Q: The target is a TNase-like domain-containing protein from Alphaproteobacteria: MLKTIMFCSSIFVVDGDTVKCDGLSLRDMGEGRPFISGYDAPEIYSPSCEKEYELGMRAKARMEGLIAQNEIVIIDSGERDKTDSRRQLVSLQLQDGTALGTILIKEGLARPWHKSYRADWCSNRVIRKNILDVFFDLWQQL

The starting design is a 70-residue minibinder: SSEEKERRLERYFDMIARRLDREQERAKSKEALKAAMRRLMDEIEAFLKGMGLYEDYKFKVERVYAEMAQ

The predicted pose of the binder on its target:
Amino acid sequence: MLKTIMFCSSIFVVDGDTVKCDGLSLRDMGEGRPFISGYDAPEIYSPSCEKEYELGMRAKARMEGLIAQNEIVIIDSGERDKTDSRRQLVSLQLQDGTALGTILIKEGLARPWHKSYRADWCSNRVIRKNILDVFFDLWQQL
Amino acid sequence: SSEEKERRLERYFDMIARRLDREQERAKSKEALKAAMRRLMDEIEAFLKGMGLYEDYKFKVERVYAEMAQ
Repeated sequence: MLKTIMFCSSIFVVDGDTVKCDGLSLRDMGEGRPFISGYDAPEIYSPSCEKEYELGMRAKARMEGLIAQNEIVIIDSGERDKTDSRRQLVSLQLQDGTALGTILIKEGLARPWHKSYRADWCSNRVIRKNILDVFFDLWQQL
Repeated sequence: SSEEKERRLERYFDMIARRLDREQERAKSKEALKAAMRRLMDEIEAFLKGMGLYEDYKFKVERVYAEMAQ
């Protein structure tokens, strides 16, 4: 797996963990690894409750602010999320190497993600996925 | 007891999750990881059958195998 730096003329923030680089959809993993770990931001377009939507909008605004106030380094993992959006898996970082996802987690605007778990923003819990669902999801990405 | 079976199953699934993590770290190709995942699935299926729990997970097991066959 080869890591490279991407260059964007413009970055459009979709939500707290998804941006577009000159129209190309990127899934930010923060400090994570493709298909293993990363972070989750609350959903804006398909929220399960009002709390999730409100937190999602705050996470989006925070990402917009971070990108506007800093020069962002984009590290491309070389992998894609092969689900509906087919986003490239990347890490958005400040010039000092701080991942933007780590900032969102510390501020309560995102949660750590791992392939075995998912966040439940409405109950404030993390739900363990059945291992067979993990196998199914992972196999689909290969 | 039913509670003991559930705890044993949870521990087993946790062990499989750790083994999957290790296989993802070790694999030198997508084909190597796929082969490891098929072996782990066979172990899971056998464990569920041996525990008398296969019917509870049959839908999920068959779904994974169907995906792997594509």

How does it sit on the target?

A: Its three helices gather around a target helix bearing I131, L132, F135, F136, L138 and W139. Binder residues including L20, M37, M41 and V64 cover that hydrophobic surface, while salt bridges reach target R33, K115, R128 and D133. All structures and outcomes here are model-based predictions, untested by experiment.

Q: Do Y57L, K60R and R63I make a better or a worse binder?

A: Neither; the design is predicted to stay comparable, so the start remains the running best. On helix 3, L57 only grazes target L132, which the tyrosine rested against. R60 preserves a salt bridge to target D133, while I63 loses its own but still meets target F136. The second bridge seems dispensable in this combination.

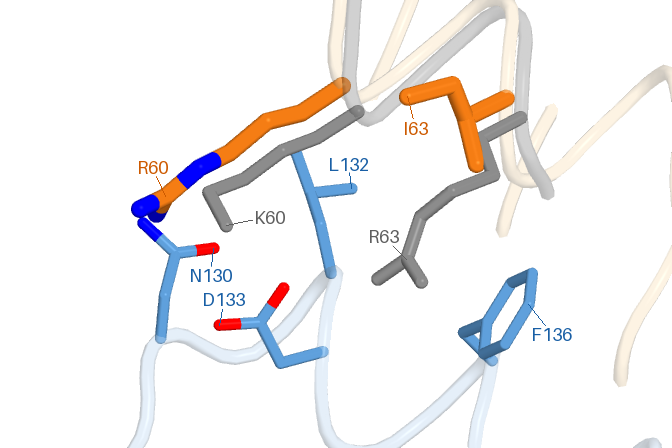
K60R and R63I, with old side chains gray, new ones orange, and target N130, L132, D133 and F136 blue. Only one of the repeated predictions is pictured each time, with dashes for its possible hydrogen bonds; the discussion ignores those that don't recur across predictions.

Q: Would E10W, K34V and M37L hurt how the binder sticks?

A: Yes, they are predicted to hurt, and are dropped. In the running best, E10 on helix 1 pairs with target R128, while K34 and M37 on helix 2 lie against target W139. Tryptophan cannot supply that charge pair, but the variant has no reliable modelled placement, so the cause is uncertain.

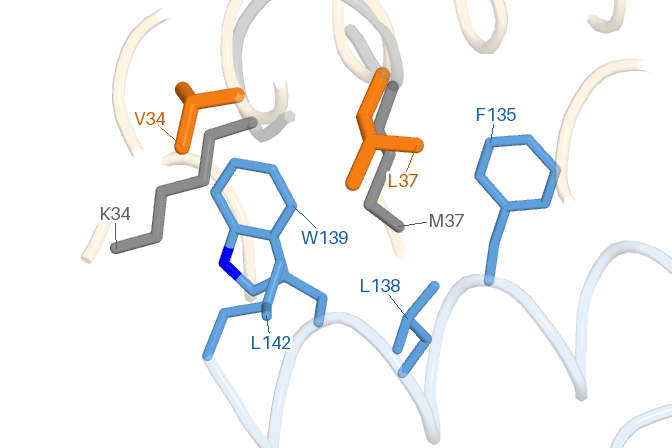
M37L and K34V laid onto the earlier pose, near target F135, L138, W139 and L142.

Q: Does the design with D21L and K34L weaken or strengthen the association?

A: It weakens it in the prediction and is set aside. Leucine at 21 on helix 1 forfeits the salt bridge to target K115, whereas L34 still touches target W139 and L142. The binder also shifts, separating its D14 from target R128. Lost charge pairing is a plausible cause, though neither change is isolated.

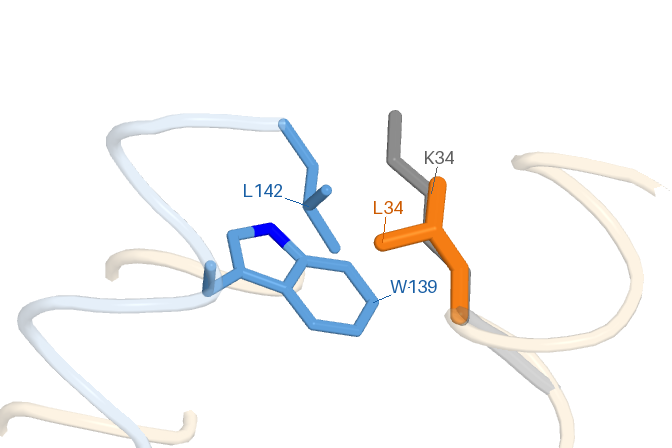
K34L beside target W139 and L142, with the old binder laid onto the new pose.

Q: Tell me whether a design with E10W, A17P and E67S gains or loses affinity.

A: It loses predicted affinity, so the start stands. The changes remove the charge facing target R128, put proline inside helix 1, and shorten a helix 3 side chain that lay along target F136, W139 and Q140. Proline may distort the helix, but the new placement is too uncertain to interpret.

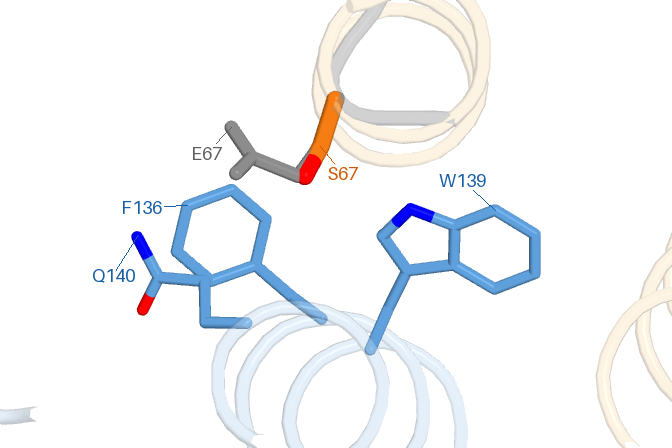
E67S laid onto the earlier pose, near target F136, W139 and Q140.

Q: Describe how a design with K34Q, R63K and E67L binds compared with the running best.

A: It is expected to bind about equally, and is not kept. Q34 retains target W139 but leaves L142, and K63 retains target F136 without bridging to D133. L67 covers the same residues as the glutamate, minus the backbone hydrogen bond to target W139. These losses appear tolerable, or are offset, perhaps by binder K30 reaching target L142.

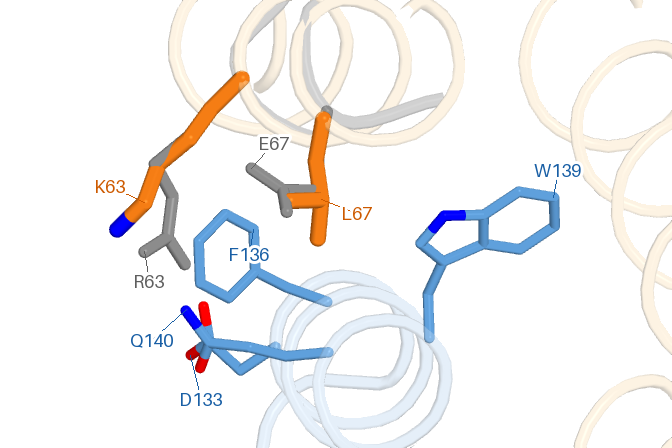
E67L and R63K with target D133, F136, W139 and Q140.

Q: Should A17D with Y65R be considered a gain-of-binding design?

A: Yes, it gains predicted binding and becomes the running best. On helix 1, A17 hardly reached target I131. D17 rests against it, forms a salt bridge with target K115 and hydrogen-bonds to target S116. Binder D21 and Q24 add hydrogen bonds to target H114 and the F35 backbone, respectively. Position 65 on helix 3 makes no lasting contact either way, so an acid suiting this basic patch is the likelier explanation, though unproven.

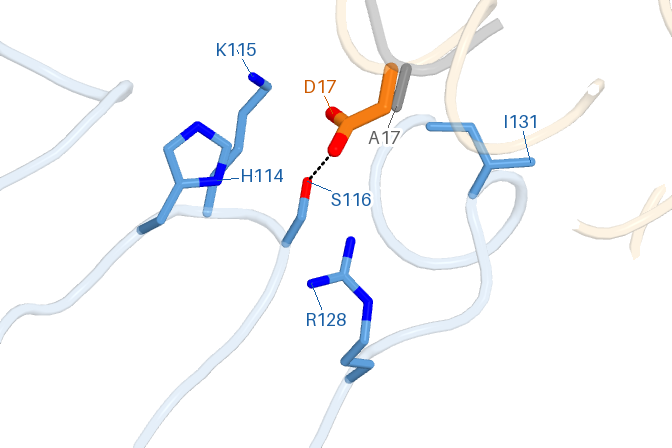
A17D with target H114, K115, S116, R128 and I131.

Q: Could you assess whether D17Y and R38Y make this binder better or worse?

A: Worse, by prediction, so both are discarded. Y17 lies against target I131 and V134 but gives up the polar links to K115 and S116, and binder D14 loses its bridge to target R128. On helix 2, Y38 meets target W139 as arginine did. Added bulk at 17 seems a poor exchange for that polar network.

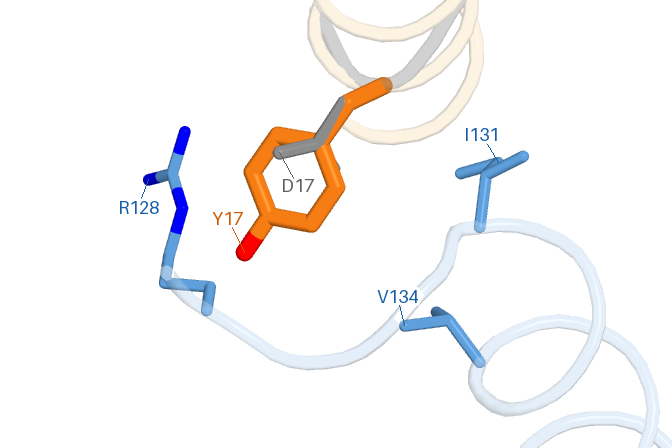
D17Y near target R128, I131 and V134, with the old binder laid onto the new pose.

Q: Would F13I and Y57H hurt binding?

A: No, they are actually predicted to help, and both carry forward. I13 on helix 1 still meets target I131, and H57 on helix 3 still meets target L132. Binder D17 even loses its contacts with target K115 and I131. The smaller side chains may fit more easily, but the contacts do not explain the gain.

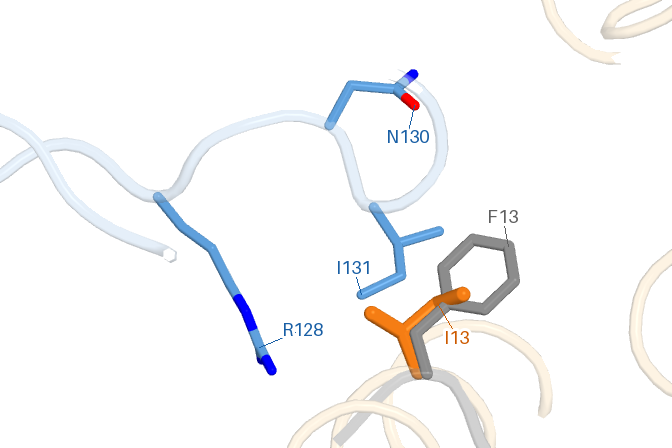
F13I with target R128, N130 and I131.

Q: Do D17S, R38Q and E67D weaken or strengthen the association?

A: They weaken it greatly in the prediction, and none is kept. In the running best, D17 hydrogen-bonds to target S116, while R38 and E67 both touch target W139. All three side chains get shorter and two lose their charge, but without a dependable model of the complex, the loss cannot be traced.

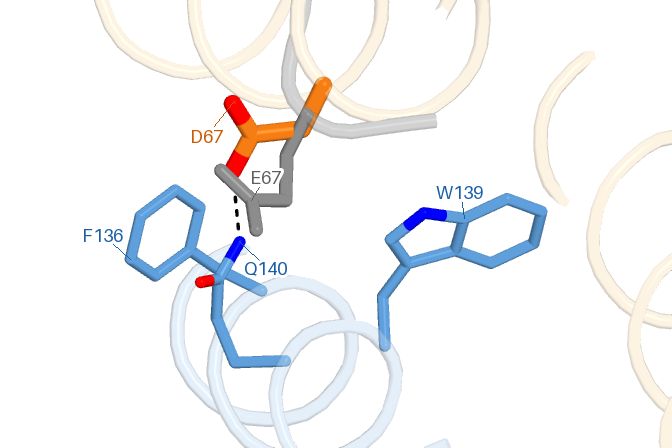
E67D with target F136, W139 and Q140.

Q: Does a design with R38K, D56E and M68E gain or lose affinity?

A: It loses computed affinity and is dropped. Position 56 on helix 3 has no stable target contact before or after. K38 and E68 still touch target W139, but binder E67 loses its backbone hydrogen bond there, and binder V64 leaves target L132. A carboxylate at the end of helix 3 may suit the tryptophan ring less than methionine does.

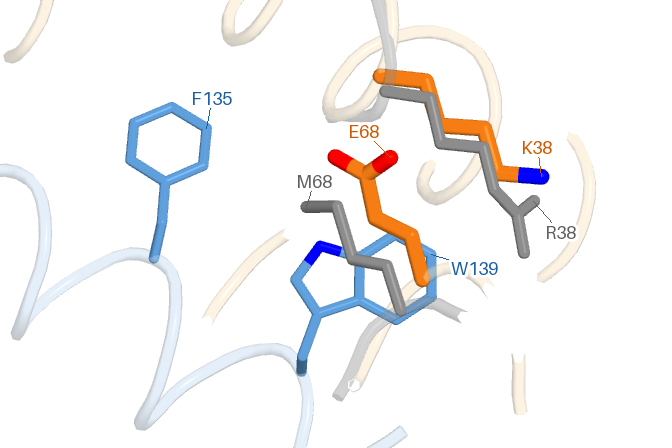
M68E and R38K with target F135 and W139.

Q: How does a design with just R38K and M68E compare with the running best?

A: It is predicted to bind more weakly and is also dropped, so the loss does not require D56E. Both residues again touch target W139, and the same backbone hydrogen bond and V64 contact disappear. Charge beside the ring remains a suspect, although the two changes are not separated.

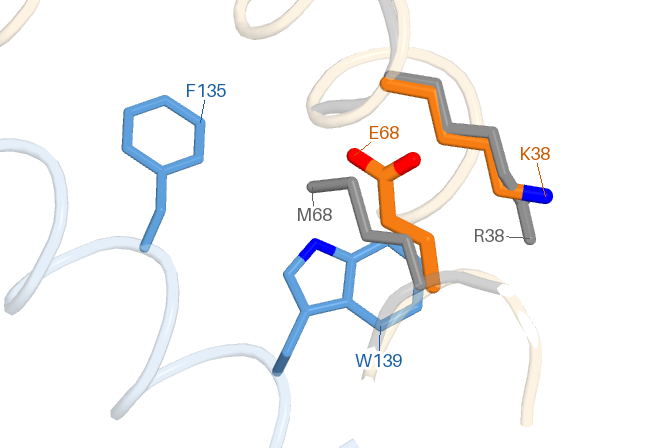
M68E and R38K beside target F135 and W139.

Q: Do Q24M and E67M count as a gain of binding?

A: No, the design loses predicted binding, and the running best holds. On helix 1, M24 lies against target F35, I36, K115 and L138 but cannot make glutamine's hydrogen bonds. M67 keeps its neighbours while losing the backbone bond to target W139, and binder D21 loses its bond to target H114. The losses may add up, since the E67L design tolerated losing the W139 bond.

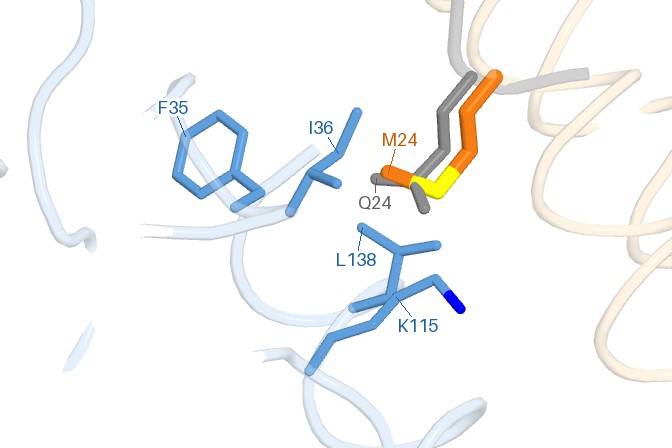
Q24M with target F35, I36, K115 and L138.

Q: Is the binder better or worse with I13F, Q24M and R38K?

A: Neither; it is predicted to stay comparable, and nothing is adopted. F13 keeps target I131, K38 keeps target W139, and M24 again sheds its hydrogen bonds. Binder D17 regains target K115 and I131, which may compensate. This hints that M68E and E67M mattered more in the earlier losses than R38K and Q24M.

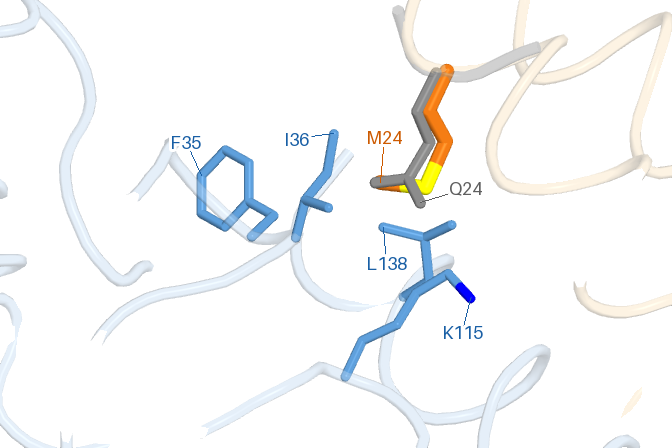
Q24M beside target F35, I36, K115 and L138.

Q: Would Q24L, L33Q and E67A hurt how it sticks?

A: No, they are expected to help, and this becomes the running best. L24 gives up hydrogen bonding but stays against target I36 and L138, nonpolar neighbours that plausibly suit leucine. Q33 on helix 2 still meets target L142. A67 covers less surface, yet retains target F136 and the backbone bond to W139. Binder D17 and K30 gain salt bridges to target K115 and E79, respectively. No single change can take the credit.

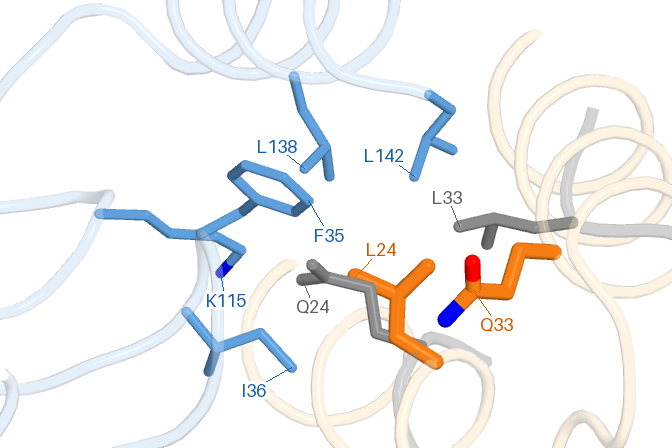
Q24L and L33Q with target F35, I36, K115, L138 and L142.

Q: Do I16P, E25Q and M37L weaken or strengthen the association?

A: They weaken the modelled association and are left out. On helix 1, P16 loses isoleucine's contact with target F135 and may bend the backbone, while Q25 touches target R33 without the former salt bridge. L37 keeps methionine's partners, target F135, L138 and W139, so the contacts point more toward the helix 1 changes.

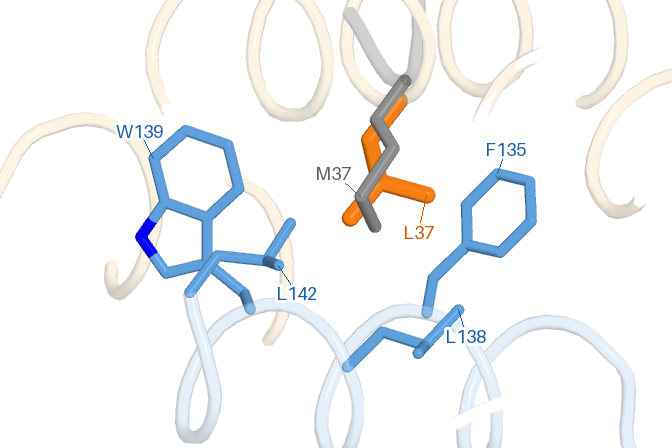
M37L with target F135, L138, W139 and L142.

Q: Tell me whether the design with I44P, K60W and V64A gains or loses affinity.

A: It loses a great deal of predicted affinity and is rejected. Proline in helix 2 scarcely reaches target F135, where I44 rested. On helix 3, W60 keeps target L132 but loses N130 and the D133 salt bridge. V64 covered target L132, F135 and F136, whereas alanine only brushes L132 and F136. Thinner hydrophobic packing, a lost charge pair and a strained helix could all contribute.

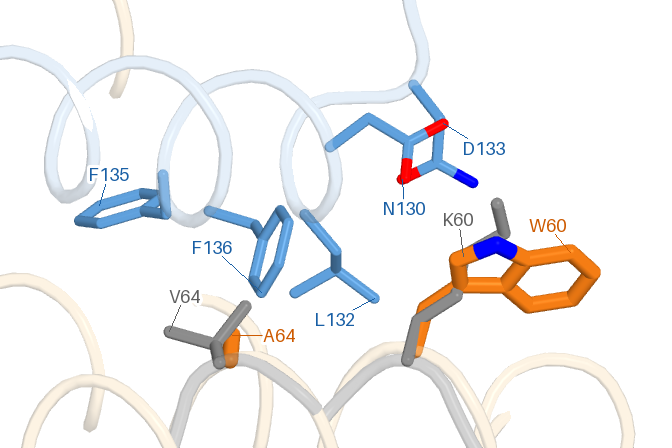
K60W and V64A with target N130, L132, D133, F135 and F136.

Q: Which design is best overall?

A: The one carrying F13I, A17D, Q24L, L33Q, Y57H, Y65R and E67A, which has a confidently modelled interface and is predicted to bind far better than the start: SSEEKERRLERYIDMIDRRLDRELERAKSKEAQKAAMRRLMDEIEAFLKGMGLYEDHKFKVERVRAAMAQ

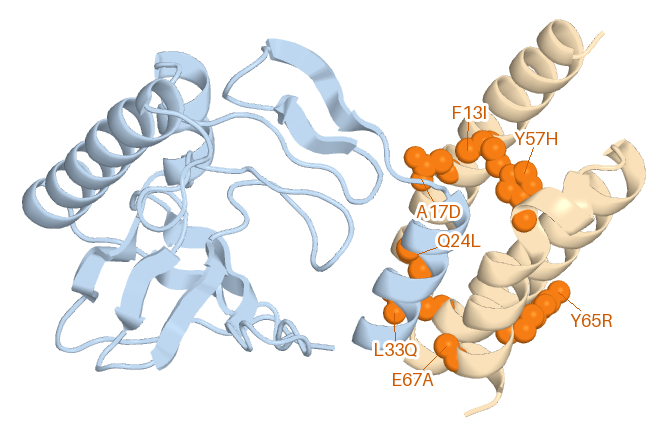
The whole final complex, with the target pale blue, the binder pale orange and side chains that differ from the start as orange spheres.

Q: What does this target want from a binder?

A: The predictions favor hydrophobic cover for the target helix from I131 to W139, supplied by binder I13, I16, L20, M37, L40, M41, I44, V61, V64 and M68. Around it they favor complementary charges: acids at binder 14, 17, 21 and 25 facing target R128, K115 and R33, and a base at 60 facing target D133. Leucine at 24, histidine at 57 and alanine at 67 belong to favored combinations, though none is assessed alone.

They disfavor designs that put proline in the helices, strip the acids from helix 1, shrink V64 or place glutamate at 68 beside target W139. Each of those cautions is inferred from changes made together.